Interviewer: What stands out at this site on riboflavin kinase from Conexibacter sp. CPCC 206217?

Designer: A tyrosine on one of the target's strands, offering both an aromatic face and a hydroxyl. All structures and outcomes here are computed, not measured.

Interviewer: The target sequence is MTRSAPPGAMRPHGAITTVEGVVVEGLRLGRQLGFPTANVRLAEDGPAHGVYAGCVLDHAAAINIGVRPTIGDRLEPLAEAYLLDFEGDLYGRRIVIELIQLLRPEQRFDSVEQLTAQIARDVAAVRALCARR

The starting 63-residue minibinder is MSKEDRKELINLINMTDYAMSQLMQQFEKNPEESDEEKKEAIKELFEIYDKKIEEFFKKVEKR

Modelled complex:
Amino acid sequence: MTRSAPPGAMRPHGAITTVEGVVVEGLRLGRQLGFPTANVRLAEDGPAHGVYAGCVLDHAAAINIGVRPTIGDRLEPLAEAYLLDFEGDLYGRRIVIELIQLLRPEQRFDSVEQLTAQIARDVAAVRALCARR
Amino acid sequence: MSKEDRKELINLINMTDYAMSQLMQQFEKNPEESDEEKKEAIKELFEIYDKKIEEFFKKVEKR
């Protein structure tokens, strides 16, 4: 079940929806140079999978709604938020992720170049949408 | 380095982590890929972002 934000946190005209939870550990990279994305577990009936423009802690964010394998071969629904212009580690902190606009569905990429190019386009779209706000 | 330069660098570094997460999710959804193909893709991803970070510092150095 997708957990609704408390009434005081949801804006009548802002976000499509919100998701909320405690930030859990993402994938460990062998070469970690920066601040990790904020990953939040979702209820089974959460938002449609895809990449959204959104907001977290007053930062513009690209949010991937999807699934991640867990121990025992189960897939856990997960929101992974990449906050723009953000410094810090949110692990263990409860956050509210505002989903504002679906940018695209999940995509499979034939090359790393295509994947990285799409991420750059996603970030540009997030910045453009947040500049209007 | 300017505030804008600092933001750009931080975003490049964080994009590397985000891109890796996206690549790993794709591996999980396409189990037919060999371990060697996955290893090469991971290497290519880091090379792309390492190059972008190098280009960033060359740009900043010229100012």

How do they meet?

Designer: The binder's first helix crosses that tyrosine, Y82, and target F35, N64 and E80, ending near target F109. Its second helix rests against target V112 and T116.

Interviewer: What does N14Q+D17H+Q25E do in the first helix?

Designer: Predicted binding is about unchanged, so the parent sequence stays. Q14 loses asparagine's hydrogen bonds to the target backbone, while H17 finds target L27 and F35. E25 switches its hydrogen bond from target E80 to N64.

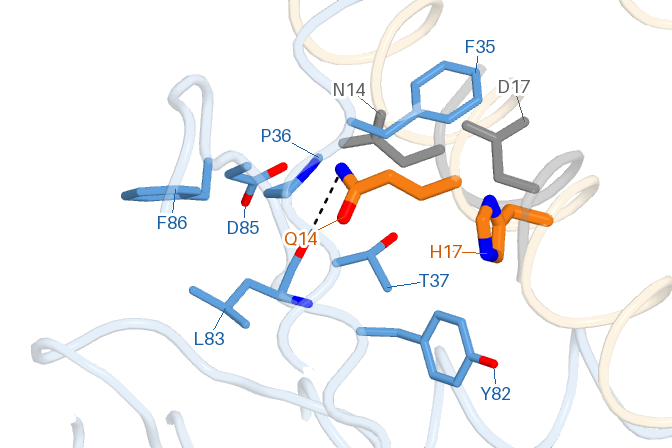
N14Q and D17H near target F35 and Y82, with old side chains gray, new ones orange and target residues blue. Each close-up shows one of several predicted models, with close polar atoms joined by dashes; the description keeps to bonds found in a majority of the models.

Interviewer: And N11D+N14I+Q22S+Q26K?

Designer: A large predicted loss. D11 pairs with target R127 but faces acidic D85, previously a hydrogen-bond partner. The side chains of I14, S22 and K26 also make none of the former hydrogen bonds, and the binder shifts position.

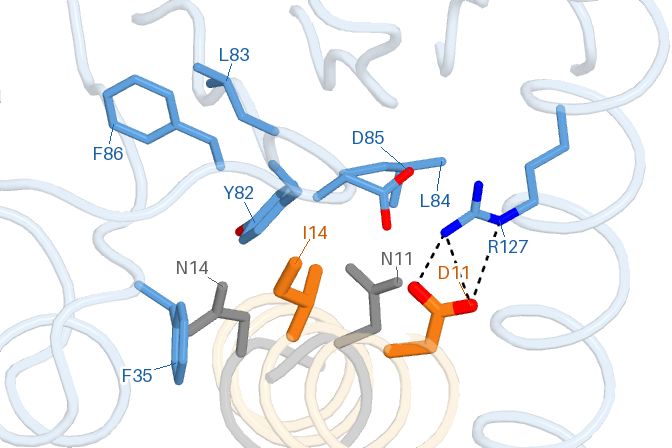
N14I and N11D with target F35, L84, D85 and R127.

Interviewer: What about Q22L+Q25E+Q26N+E44K?

Designer: This mutant is expected to be a stronger binder and becomes the parent sequence. L22 trades hydrogen bonds for packing against target N64 and I119. E25 bonds to target N64 and the V67 backbone, and N26 keeps the F109 backbone bond. In the second helix, K44 turns a likely repulsion with target E113 into a salt bridge. Their separate contributions are unknown.

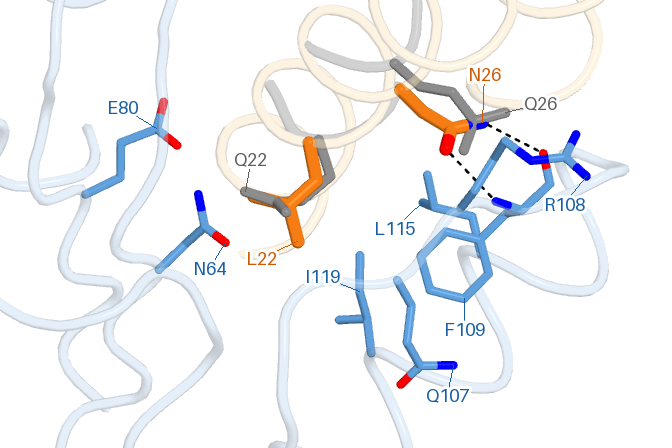
Q22L and Q26N with target N64, F109 and I119.

Interviewer: How does N14K+N26F+E28R+A41Q fare?

Designer: It is expected to be a much weaker binder. K14 still bonds to the target backbone, and R28 and Q41 find packing partners. F26, however, loses the bond to target F109, which may matter, as may placing lysine's charge between aromatic rings.

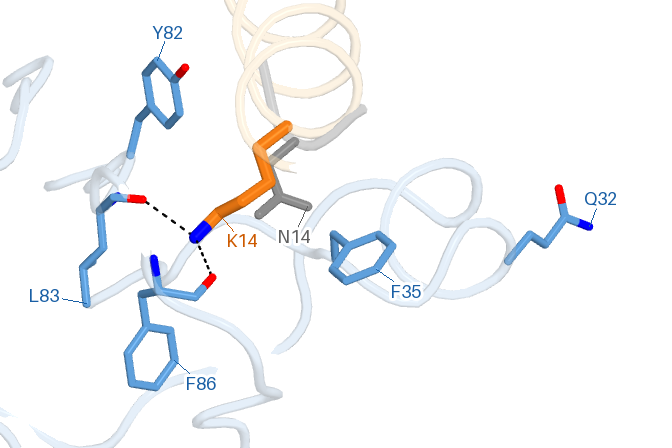
N14K with target F35, Y82, L83 and F86.

Interviewer: And M24E+E28R+N30K, around the end of the first helix?

Designer: A predicted gain, giving a new parent sequence. E24 retains methionine's packing on target L27 and L29. R28 adds a hydrogen bond to the target's V67 backbone, and K30, in the binder's loop, bonds to the backbone of target D110 as well as F109. Long basic side chains plausibly suit these exposed backbone groups.

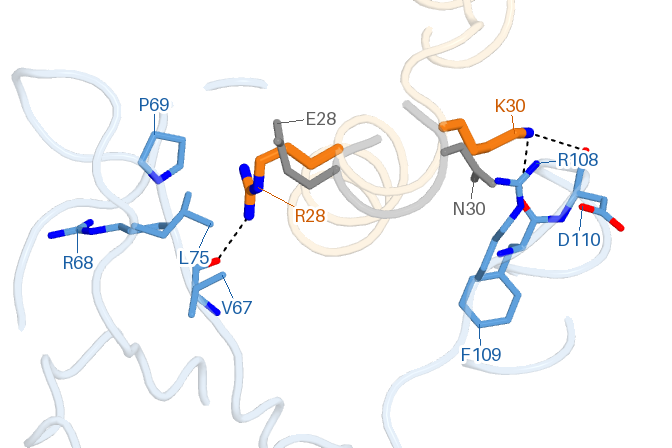
N30K and E28R with target V67, P69, F109 and D110.

Interviewer: What comes of D17E+L22R+E24D+E25D?

Designer: No real predicted change, and the parent sequence stands. E17 reaches the backbone of target Q32, R22 pairs with target E80, and D24 packs as before. The shorter D25 loses its bond to target N64, so the changes may cancel.

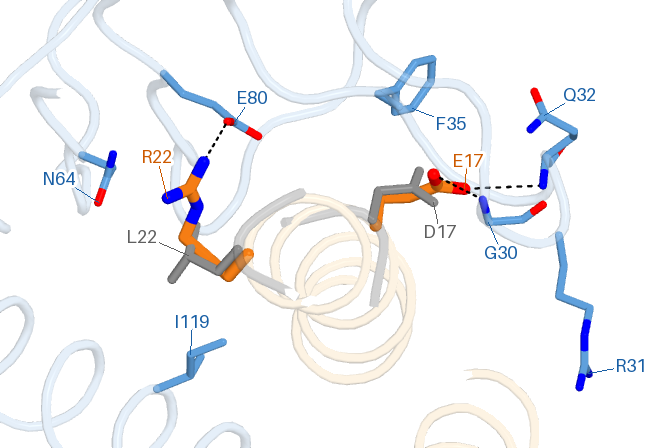
L22R and D17E with target Q32, N64, E80 and I119.

Interviewer: What happens with S21Y+N26E+K44Y+I48R?

Designer: The predicted loss is large. No reliable bound structure emerges, so explanations are tentative. Tyrosine may not fit where S21 bonded to target E80, and Y44 cannot keep the salt bridge to target E113.

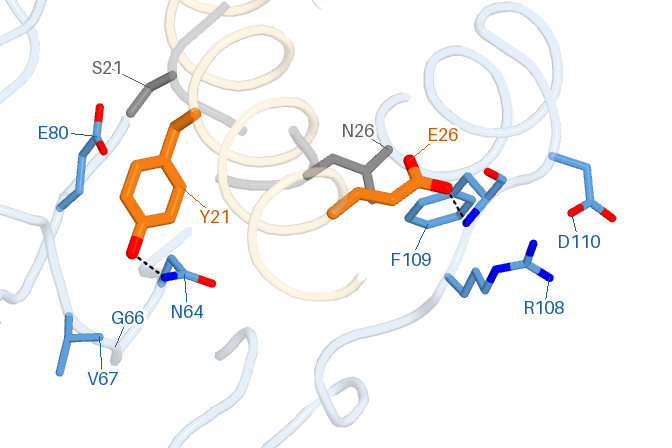
S21Y and N26E with target N64, E80 and F109.

Interviewer: And R6A+K29N+I48L?

Designer: That mutant is expected to be a weaker binder. A6 gives up the salt bridge to target E87, and N29 keeps only a hydrogen bond in place of the one to target E106. L48 moves from target T116 toward V112. The lost charge pairs are a plausible cause.

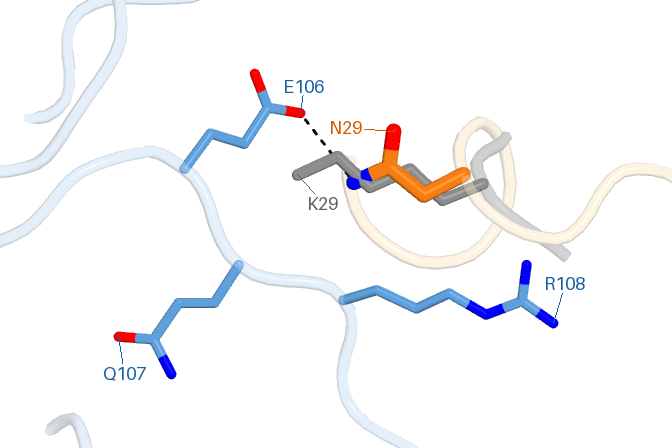
K29N with target E106, Q107 and R108.

Interviewer: Where does E24M+E25Q+N26Q+R28E lead?

Designer: To a predicted loss. These restore starting residues. Q25 adds a bond to target E80 and Q26 still holds F109, but M24 loses target L29 and E28 loses the target's V67 backbone. Nearby, binder K29 and K30 each drop a backbone bond.

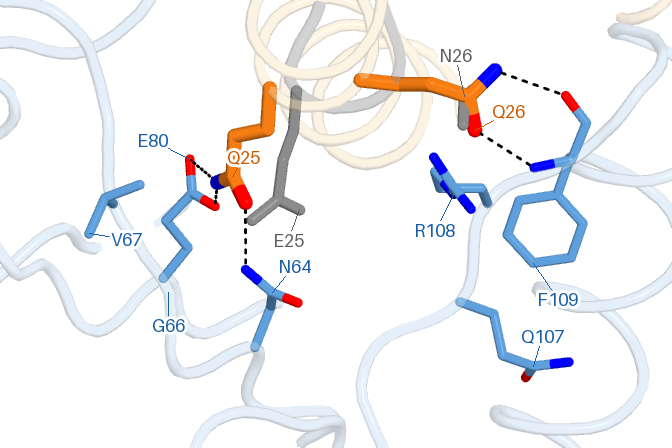
E25Q and N26Q with target N64, E80 and F109.

Interviewer: What about R6W+I10L+K30Q+A41V?

Designer: A weaker binder is expected. L10 adds packing on target F35, and V41 hardly reaches the target. W6 forfeits the salt bridge to target E87 and Q30 the bond to target D110, again suggesting that these basic residues help.

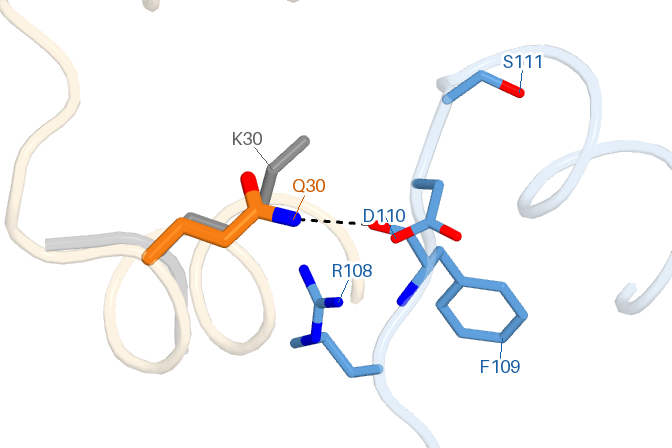
K30Q with target R108, F109 and D110.

Interviewer: And Y18S+S21N+A41R+L45A?

Designer: A large predicted loss, with no dependable placement of the binder. Y18 had packed among target T37, A62, N64, Y82 and I119, and L45 against target V112. Shrinking both probably leaves gaps, though N21 or R41 could contribute.

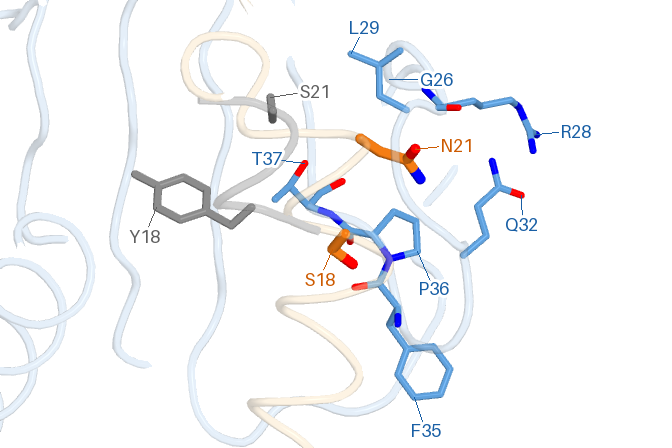
Y18S and S21N, laid onto the parent sequence's pose, with target F35, P36 and T37.

Interviewer: How about R6Y+D17F+K29R+K30Y?

Designer: This one is expected to be a far weaker binder. F17 gains packing on target L33 and F35, but Y6 reduces the E87 salt bridge to a hydrogen bond and packing. R29 and Y30 lose the lysines' bonds to the target backbone from Q107 to D110, perhaps loosening that end.

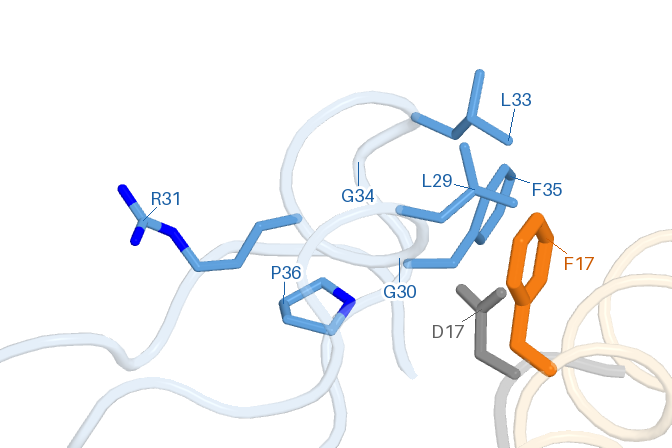
D17F with target G30, L33 and F35.

Interviewer: What does N14Q+Y18F+N26Q+K29R give?

Designer: A predicted loss. F18 occupies roughly tyrosine's place and Q26 keeps its bond to target F109. Q14 loses the target's F86 backbone, while R29 keeps the salt bridge to target E106 but again sheds the backbone bonds.

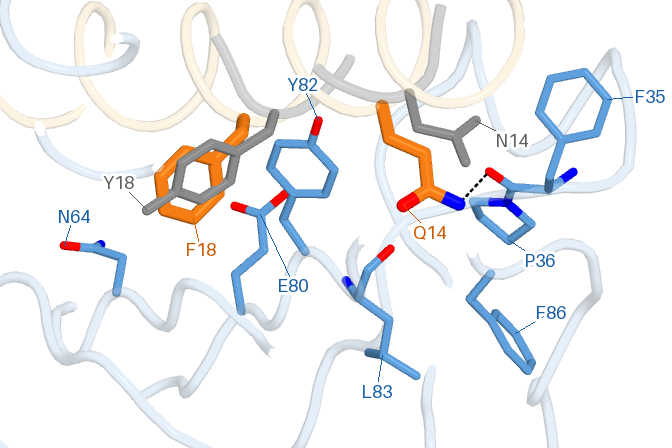
Y18F and N14Q with target F35, N64, Y82 and F86.

Interviewer: And N14Q+M15E+D17H+Y18F?

Designer: It is expected to be a stronger binder, and becomes the parent sequence. Q14 packs from target F35 to Y82 and bonds to the L83 backbone. E15 adds a hydrogen bond to target Y82, and F18 retains the central packing. H17, where aspartate only grazed the target, packs on L29, L33 and P36 and bonds to the G34 backbone. N14Q+Y18F also appeared in the previous mutant, so the accompanying substitutions seem to matter.

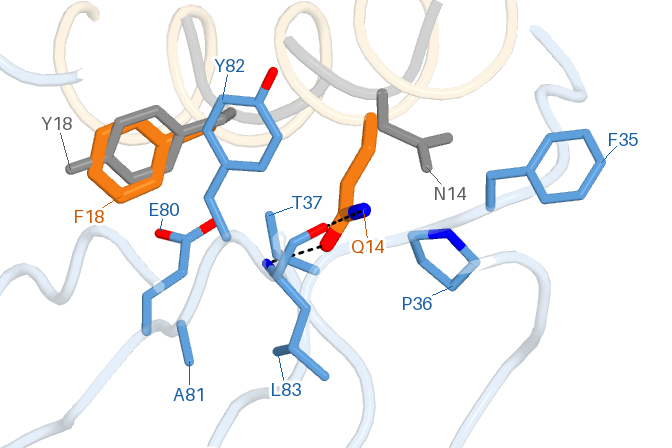
Y18F and N14Q with target F35, T37, Y82 and L83.

Interviewer: What follows from L22F+N26Q+A41L?

Designer: A predicted loss, which the contacts do not clearly explain. F22 additionally reaches target V51, Q26 packs on R108, and L41 on V112. Binder H17, M20 and L23 each lose a packing partner, so the extra bulk may nudge the helix.

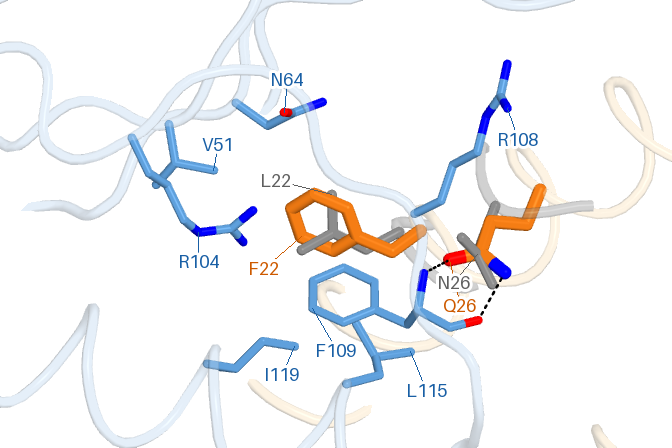
L22F and N26Q with target V51, F109, L115 and I119.

Interviewer: And K7N+Q14I+E15F?

Designer: The mutant is expected to be a weaker binder. N7 still touches target D85, but I14 loses the L83 backbone bond, and F15 leaves target Y82 for L84 and V123. Binder N11 and H17 lose hydrogen bonds too. Hydrophobic packing seems a poor replacement for this polar network.

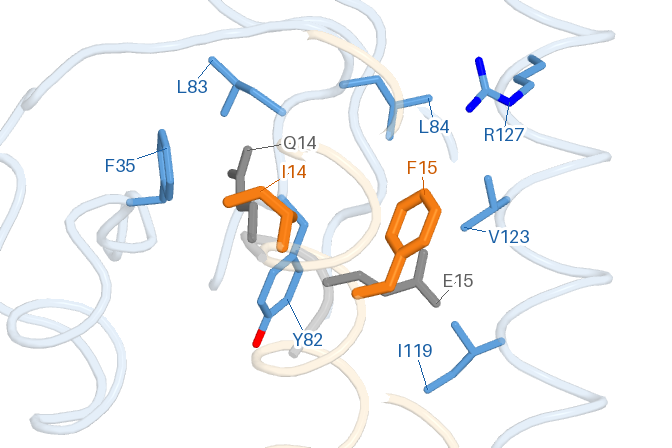
Q14I and E15F with target Y82, L83, L84 and V123.

Interviewer: Which design comes out best overall?

Designer: The one accumulating Q22L+Q25E+Q26N+E44K, M24E+E28R+N30K and N14Q+M15E+D17H+Y18F. It is expected to be a much stronger binder than the start, with a confidently modelled interface.

Its sequence is MSKEDRKELINLIQETHFAMSLLEENFRKKPEESDEEKKEAIKKLFEIYDKKIEEFFKKVEKR

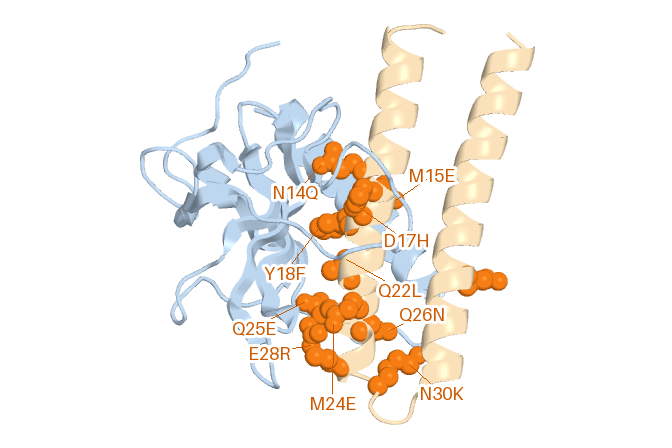
The final complex, with the target pale blue, the binder pale orange and side chains that differ from the start as orange spheres.

Interviewer: So what does this target want from a binder?

Designer: Substitutions came in groups, so each preference is an inference. The predictions favor an aromatic ring at binder position 18 and leucine at 22, against target N64 and I119, with small S21 bonding to target E80. Around target Y82 and the F35 loop, they favor side chains that both pack and hydrogen-bond: an amide at 14, glutamate at 15 and histidine at 17.

Further along, they favor binder N26, R28, K29 and K30 for holding the target's backbone. Binder R6, K29 and K44 complement target E87, E106 and E113, while hydrophobic residues at 45 and 48 cover target V112.

They argue against shrinking position 18, enlarging 21, placing isoleucine or lysine at 14, replacing the lysines at 29 and 30, and trading hydrogen bonds around target Y82 for hydrophobic bulk.